Designing an antibody Fv against an Acinetobacter Xre family transcriptional regulator

Target sequence: MLANNAARRTVINETDVALARRKAALTQEQFASILGVSKRTLESWEQGIRRPSGAAQSLIKLFILNPEFVKESLA

Starting Fv, with VH and VL each numbered sequentially: VH: EVQLQESGPGLVKPSETLSLTCTVSGDSVSSRVWNWIRQPPGRALEWMGYITSRGTLYYSLSLRSRITISRDTSKNQYSLRLSSVTAADTAMYYCALSKRGSDALLYWGQGTTVTVSS VL: DIVLTQSPSSLSASVGDRVTITCRASESFDPLEEELLHWFQQKPGKAPKLLIYLASTLASGVPSRFSGSGSGTDFTLTISSLQPEDFATYYCQQEGDDTDTFGQGTKLEIK

A model of the two together, with the target as the first chain:
């Protein structure tokens, strides 16, 4: 229920990025690798230093909704 | 409203450690991203590294083996140490604050010159 | 790592001219990231001042005659009508995976 509410938000915040990674049971390094971004980028998103682009926000929403499917699809 | 001021010795001998401090007012050193940048005389700006609110450190590849950035929350300061300096480390040194929501360097100190010379 | 090459290295122009300065990155931006390219103005003896961030967003308090554009590897800074106070050196900066990089600078002189 709460994870689905995060996936429906217009804007992904830093706690949503951390939630997506936690639901996928991944380290920052592993999650960054699957997303195709640097660990620095992912840390910056999780700390609110930088914002993900619109495309990245959509991908994070998908991870929140179905982490295992997305994880396997991008691996 | 946020102010940054660099301080430290203006002259450092070769092979010794350059040590600078940035005093911050108008924000907490533990809540933002704090940078060091330098500029050798007549040359381009060079980003050296930063420390995040969580204490995560990122250092430029060229300086990574010689640089340490740290913070002191009780004094609201953060610091730069650069070991084994040579004449190539002579520069104007700046502290700077990244903008919220982007990593752009929004607020800068006035800079302090450090000369490496015998 | 990323190398930023600015063109030209220096130029002279008259008050009222339209001026463009280019910045070319050696590697393209990741589409999952915003364009992490920033522009700074530095006057002699002063700290740099942020003009444009994220390629095209004007920083607060910066005159509207300044604008930024571009994506991928090619970026431009434009001054639509040059003023005497615009005499300065201009730098682009890109955030990289491990190291942030500045371009070598473009010195703008007023005739």
């Amino acid at each position: 229920m709460l994870a689905n509410n995060a996936a429906r938000r217009t804007v992904i915040n830093e706690t949503d990025v951390a939630l997506a990674r936690r639901k996928a049971a991944l380290t920052q390094e592993q999650f960054a690798s699957i997303l195709g971004v640097s660990k620095r980028t992912l840390e910056s998103w999780e700390q609110g230093i930088r914002r993900p682009s619109g495309a990245a926000q959509s991908l994070i929403k998908l991870f929140i909704l179905n982490p295992e499917f997305v994880k396997e699809s991008l691996a | 409203e946020v102010q940054l001021q660099e301080s430290g010795p203006g002259l450092v001998k070769p092979s010794e450690t350059l040590s600078l401090t940035c005093t911050v007012s108008g924000d907490s050193v533990s809540s933002r991203v704090w940078n060091w940048i330098r500029q050798p005389p007549g040359r381009a700006l060079e980003w050296m590294g930063y420390i995040t609110s969580r204490g995560t450190l990122y250092y430029s590849l060229s300086l990574r083996s010689r640089i340490t950035i740290s913070r002191d929350t009780s004094k609201n300061q953060y610091s730069l140490r650069l070991s084994s300096v040579t004449a190539a480390d002579t520069a104007m040194y700046y502290c700077a604050l990244s903008k919220r929501g982007s990593d752009a360097l929004l607020y800068w100190g006035q800079g302090t010159t450090v000369t490496v010379s015998s | 790592d990323i190398v930023l090459t600015q063109s030209p290295s220096s130029l002279s122009a008259s008050v009222g001219d339209r001026v463009t300065i280019t910045c070319r990155a050696s590697e393209s931006f990741d589409p999952l990231e915003e364009e992490l390219l920033h522009w700074f103005q530095q006057k002699p003896g002063k700290a740099p001042k942020l003009l444009i961030y994220l390629a095209s967003t004007l920083a607060s308090g910066v005159p509207s005659r300044f604008s930024g554009s571009g994506s991928g590897t090619d970026f431009t800074l434009t001054i639509s009508s040059l003023q005497p106070e615009d005499f300065a050196t201009y730098y682009c900066q890109q955030e990289g995976d491990d190291t942030d990089t500045f371009g070598q600078g473009t010195k703008l002189e007023i005739k």

Every structure and binding outcome here comes from computation, not measurement.

The starting Fv is the first baseline. Its VH Y58 touches target R40 and E43. VL E33 hydrogen-bonds to target T41 and forms a salt bridge with target R50, which VL L36 also rests against. Which way does predicted affinity move with VH Y58V + VL E33K + VL L36G? Sharply downward, with no reliable pose. Two side chains shrink and a positive charge replaces a partner of R50, so any of the three substitutions could be responsible.

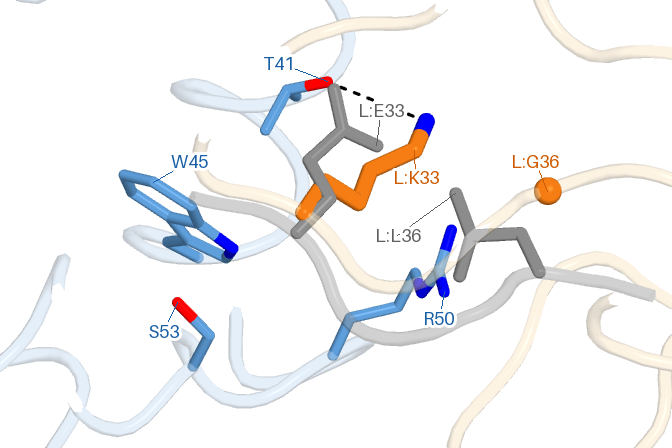
VL E33K + L36G near target T41, W45, R50 and S53, with old side chains gray, new ones orange and target residues blue. Here and below, any dashes link polar atoms that lie close in one sampled model; the discussion ignores those that don't recur across predictions.

VH T52 hydrogen-bonds to target Q47 and lies against I49, while VH R54 reaches the target's E46 backbone and Q47. Would VH T52G + R54S loosen the modelled grip? Yes, greatly, and the complex cannot be placed with confidence. Trimming both side chains may leave CDR-H2 too little to hold this patch.

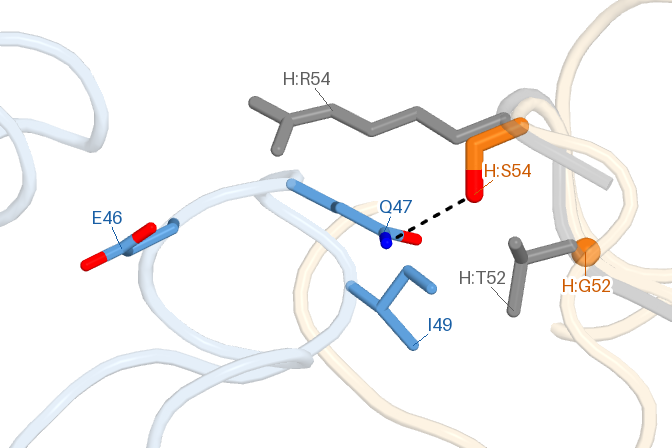
VH T52G + R54S beside target E46, Q47 and I49.

VH Y58 touches target R40 and E43, VH S102 pairs backbone to backbone with target I49, and the backbone of VL G96 bonds to target R40. Is VH Y58M + VH S102D + VL G96A a predicted upgrade? No, it is a large downgrade, without a trustworthy pose. Backbone bonds depend on loop shape, which the new side chains might disturb, but losing the tyrosine could also matter.

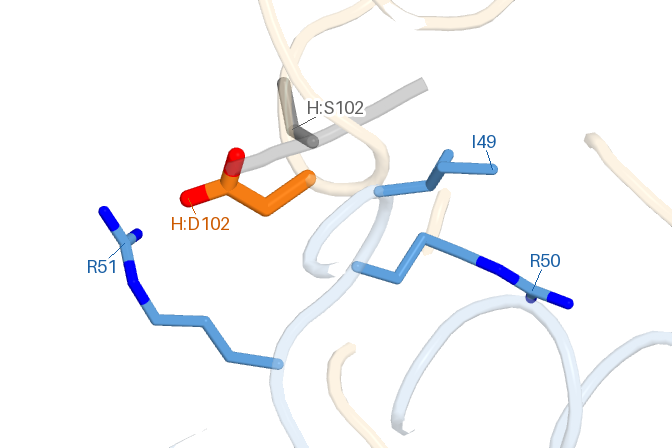
VH S102D, overlaid on the baseline pose, near target I49, R50 and R51.

VH T52 and R54 hold the target around Q47, and VL E33 engages target T41 and R50. Would VH T52N + VH R54S + VL E33A hurt binding? Yes, it is predicted to hurt. No dependable pose emerges, so the cause is unclear, though altering two separate patches at once may cost too much contact.

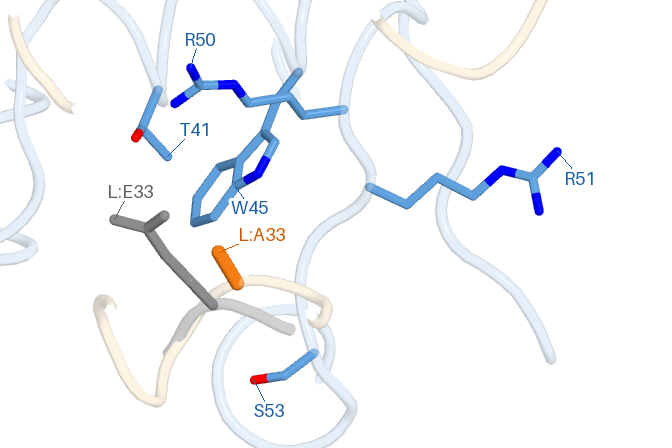
VL E33A near target T41, W45, R50 and S53.

VH T52 sits by target Q47 and I49, while VL P31 and G96 use their backbones to bond to target S53 and R40, respectively. Does VH T52H + VL P31D + VL G96Y gain or lose predicted affinity? It loses affinity, and its placement is uncertain. Replacing a rigid proline and a flexible glycine could reshape both VL loops, and histidine may crowd the threonine's site.

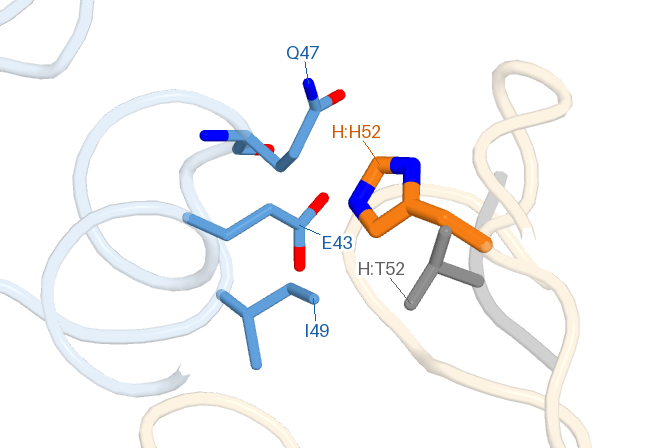
VH T52H beside target E43, Q47 and I49.

VL E95, in CDR-L3, forms a salt bridge with target R50. In your view, does VL E95N push computed affinity up or down? Up, and this mutant becomes the baseline. N95 bonds to R50 through its backbone, VH G101 gains a backbone bond with target R51, and VL D97 takes over from G96 in bonding to target R40. Several binder acids gather around R40 and R50, so neutralizing one may ease repulsion among them and let the loops settle.

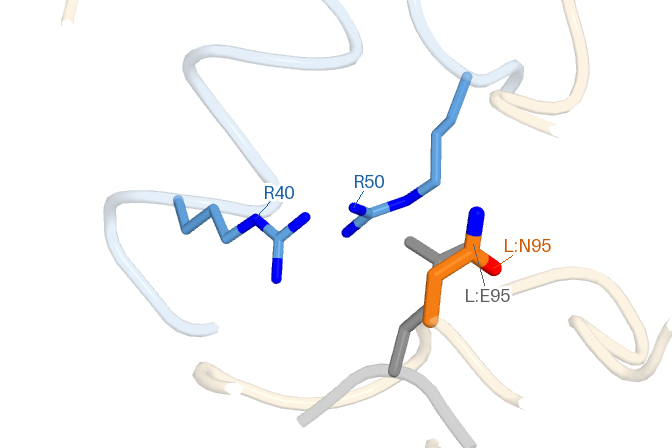
VL E95N with target R40 and R50.

The backbone of VL P31 bonds to target S53, and VL D100 forms a salt bridge with target R40. Where does predicted affinity go with VL P31R + D100Y? Steeply down, and no convincing pose remains. Removing an acid while adding an arginine probably suits this basic surface poorly, and the proline may also be needed to shape CDR-L1.

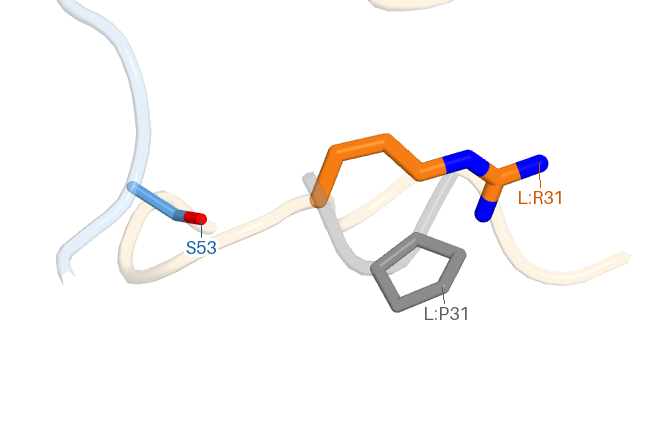
VL P31R, overlaid on the baseline pose, near target S53.

VH Y50 hydrogen-bonds to target R40, VH T52 to target Q47, and VH R54 to the target's E46 backbone. If VH Y50W + T52I + R54F were made, would it be expected to lose grip? Yes, by a wide margin. W50 still lies against R40, I52 against E43, Q47 and I49, and F54 against Q47, but all three hydrogen bonds disappear. Greasy bulk seems a poor substitute for polar partners on this charged and polar helix.

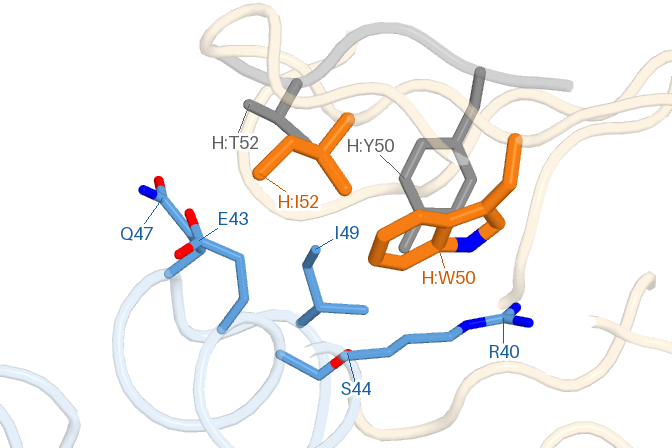
VH Y50W + T52I among target R40, E43, S44, Q47 and I49.

VL D30 only grazes target G36 and V37. VL E33 hydrogen-bonds to target T41 and W45 and pairs with R50. Is VL D30H + E33M an upgrade for predicted binding? Yes, and both substitutions join the baseline. H30 settles against G36 and V37 and bonds to the G36 backbone, while M33 keeps only the packing against T41. The salt bridge is evidently dispensable in this combination. Better contact at the target's loop, or less crowding of acids, may explain the gain, but neither substitution is tested alone.

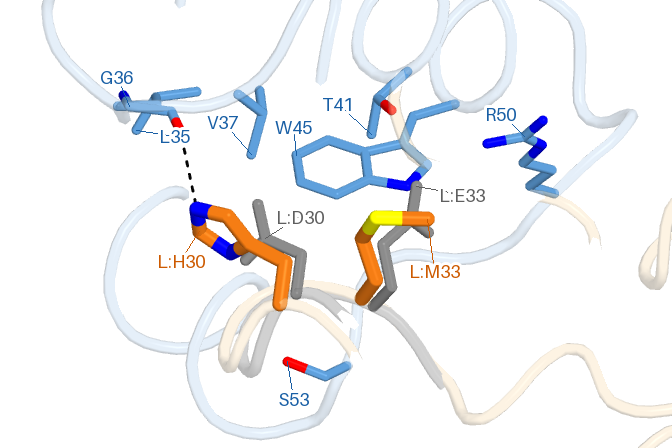
VL D30H + E33M near target G36, V37, T41, W45 and R50.

VH R100 forms a salt bridge with target E14, and VL E34 leans on target R51. VL L32 nestles among target L35, V37, A55 and A56 while its backbone bonds to S53. Would VH R100D + VL L32I + VL E34M harm binding? Yes, the predicted harm is severe, and the pose becomes unreliable. Aspartate could repel E14, isoleucine branches closer to the backbone and may fit the pocket badly, and methionine removes an acid beside R51. Their shares cannot be separated.

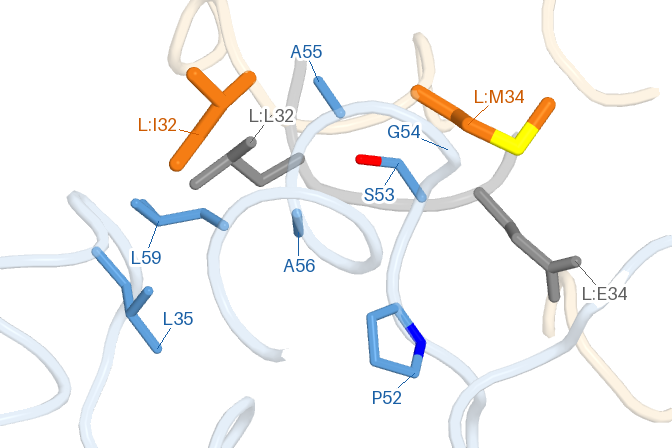
VL L32I + E34M near target L35, P52, S53, A55, A56 and L59.

VH Y58 rests on target R40 and E43 and hydrogen-bonds to E43. Does VH Y58M on its own gain or lose modelled affinity? It loses affinity. Methionine still touches R40 but gives up E43, and VH T52 loses its own bond to E43 as the loop's contacts shift. Tyrosine probably suits this spot because it offers both a flat ring for the arginine and a hydroxyl for the glutamate.

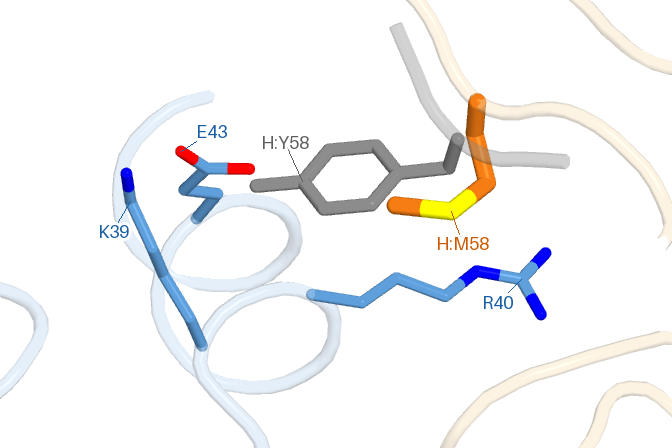
VH Y58M beside target K39, R40 and E43.

VL L36 lies against target R50. Would you expect VL L36P to push computed affinity up or down? Down. Proline makes no lasting contact with the target, and farther away VH R100 loses its salt bridge to target E14. Leucine likely supports the long side chain of R50, whereas proline has less reach and may bend the end of CDR-L1.

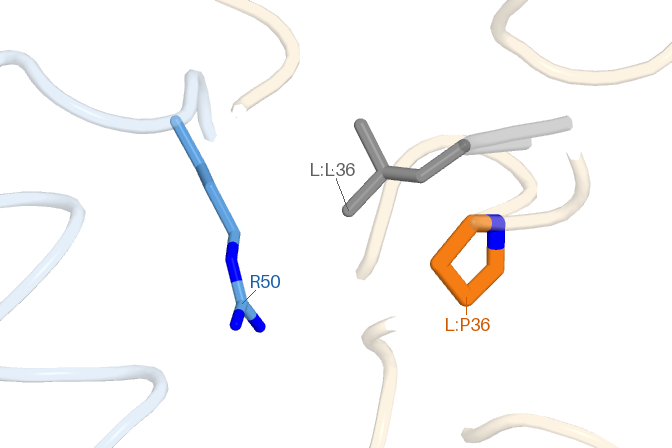
VL L36P near target R50.

VH G101 pairs with the backbone of target G48 and I49. The backbones of VL P31 and D98 bond to target S53 and R40, respectively. Which direction does predicted affinity take with VH G101M + VL P31L + VL D98L? Far downward, with no credible pose. All three positions bind through the main chain, so the new side chains may clash or distort the loops. The tight approach of G101 looks especially short of room, though that substitution is not isolated.

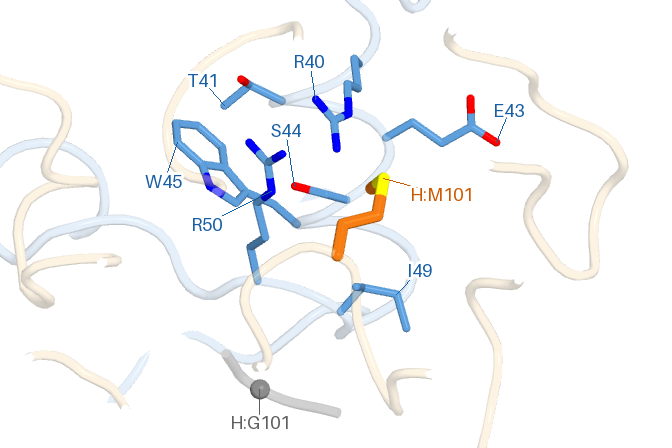
VH G101M, overlaid on the baseline pose, near target S44, W45, I49 and R50.

VH Y50 both packs against and hydrogen-bonds to target R40, while VH S98 just brushes target I49. Would VH Y50D + S98F weaken the modelled grip? Yes, drastically, leaving the pose unresolved. An acid might seem a natural match for arginine, but aspartate lacks tyrosine's reach and ring, and R40 already has acidic partners. Phenylalanine could also crowd the base of CDR-H3.

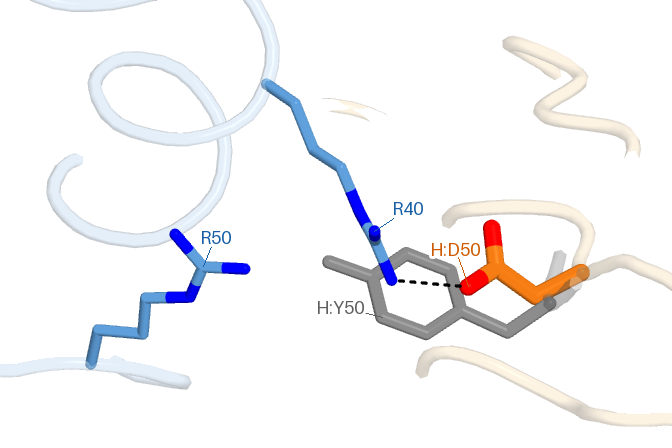
VH Y50D near target R40 and R50.

VH V33 touches target I49, and VH L57 has no regular contact. VH R54 now lies against target Q47, close to the like charge of target R21. Is VH V33A + R54S + L57A a predicted upgrade? Yes, and all three are carried forward. A33 keeps touching I49, A57 stays clear of the target, and S54 hydrogen-bonds to target E43. VH T52 gains packing against E43 and I49, and VH Y58 gains a bond to target K39.

Smaller side chains and relief from R21 may let CDR-H2 seat better. R54S also appears in two earlier mutants predicted to bind worse, but both replace T52 and start from a different baseline, so its value may depend on its neighbors.

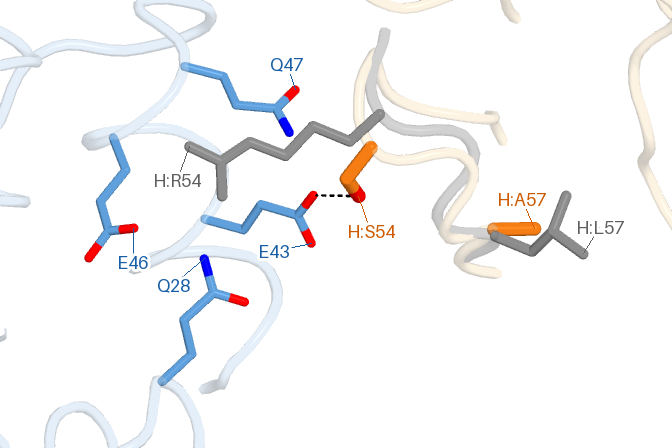
VH R54S + L57A near target Q28, E43, E46 and Q47.

VH Y58 now hydrogen-bonds to target K39 and E43 while resting on R40, and VL E34 touches target R51. Would VH Y58R + VL E34N hurt binding? Yes, it is predicted to hurt badly. R58 forms a salt bridge with E43, but it also brings positive charge next to R40, and the K39 bond is gone. N34 bonds to the R51 backbone and touches target S53. The net move toward positive charge, beside two target arginines, probably outweighs the new bonds.

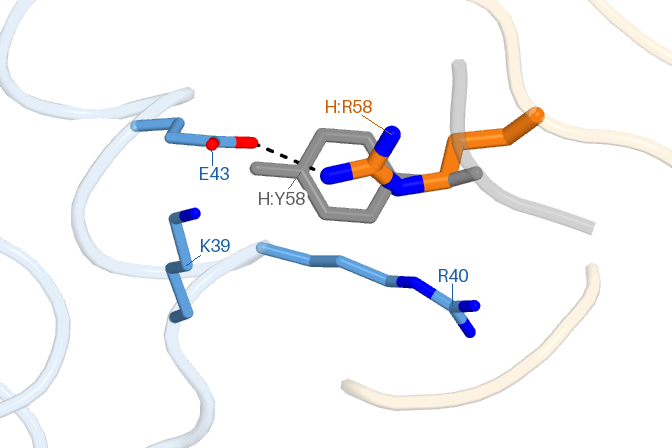
VH Y58R beside target K39, R40 and E43.

VH R100 pairs with target E14 and bonds to the target's Q47 backbone, while VL N95 now only skims target R50. Does VH R100P + VL N95A gain or lose predicted affinity? Neither; it is about unchanged, and the baseline stays. P100 makes only glancing contact with target G48 and I49, A95 still skims R50, and VL G96 gains a backbone bond to target R40. Unless the substitutions offset each other, the E14 salt bridge adds little, and the earlier gain at VL 95 likely comes from removing glutamate more than from adding asparagine.

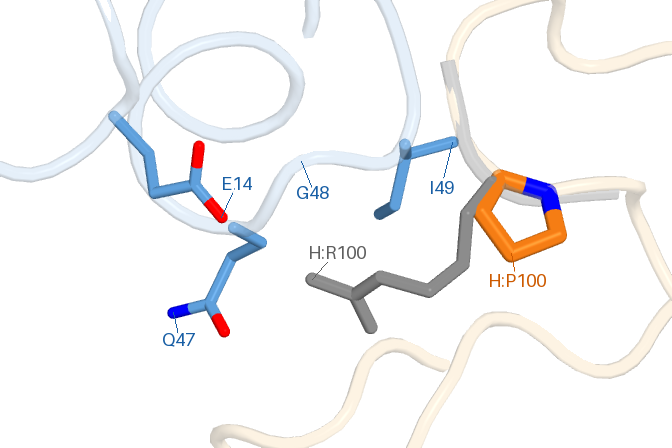
VH R100P near target E14, Q47, G48 and I49.

The best design overall carries VH V33A + R54S + L57A and VL D30H + E33M + E95N. It has a confidently modelled interface and is predicted to bind far better than the starting Fv.

Final sequence: VH: EVQLQESGPGLVKPSETLSLTCTVSGDSVSSRAWNWIRQPPGRALEWMGYITSSGTAYYSLSLRSRITISRDTSKNQYSLRLSSVTAADTAMYYCALSKRGSDALLYWGQGTTVTVSS VL: DIVLTQSPSSLSASVGDRVTITCRASESFHPLMEELLHWFQQKPGKAPKLLIYLASTLASGVPSRFSGSGSGTDFTLTISSLQPEDFATYYCQQNGDDTDTFGQGTKLEIK

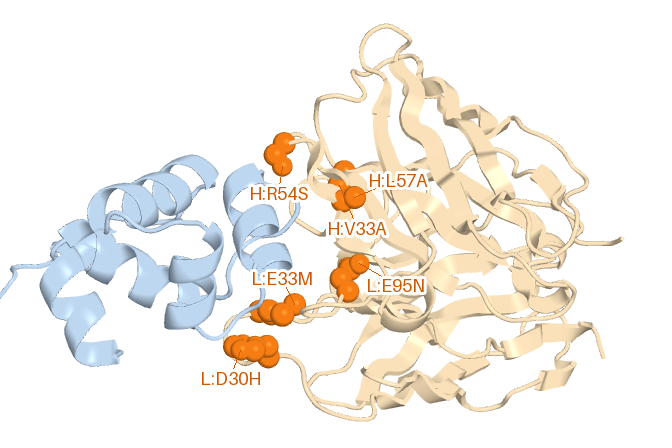
The whole final complex, with the target pale blue, the binder pale orange and side chains that differ from the start as orange spheres.

The predictions favor a binder that surrounds target R40 and R50 with a measured amount of negative charge, from VH D103 and VL D100, and with packing from VH W47, Y50 and Y58 and VL L36. The single substitutions give the firmest guidance: tyrosine over methionine at VH 58, leucine over proline at VL 36, and neutral asparagine over glutamate at VL 95.

Evidence from combined substitutions favors small hydroxyl side chains, VH T52 and S54, at target E43, and a small nonpolar residue at VH 33 against target I49. On the VL side, it favors H30 at target G36 and V37, M33 against T41, and L32 in the hydrophobic pocket of L35, V37, A55 and A56. VH G101 and S102 and VL P31 and G96 bind through their backbones and seem best left alone.

The modelled results argue against adding positive charge near the target's arginines, trading CDR-H2 hydrogen bonds for hydrophobic bulk, and enlarging residues where backbones meet. Not every salt bridge needs protecting, since those made by VL E33, VL E95 and VH R100 can each be lost in mutants predicted to bind as well or better.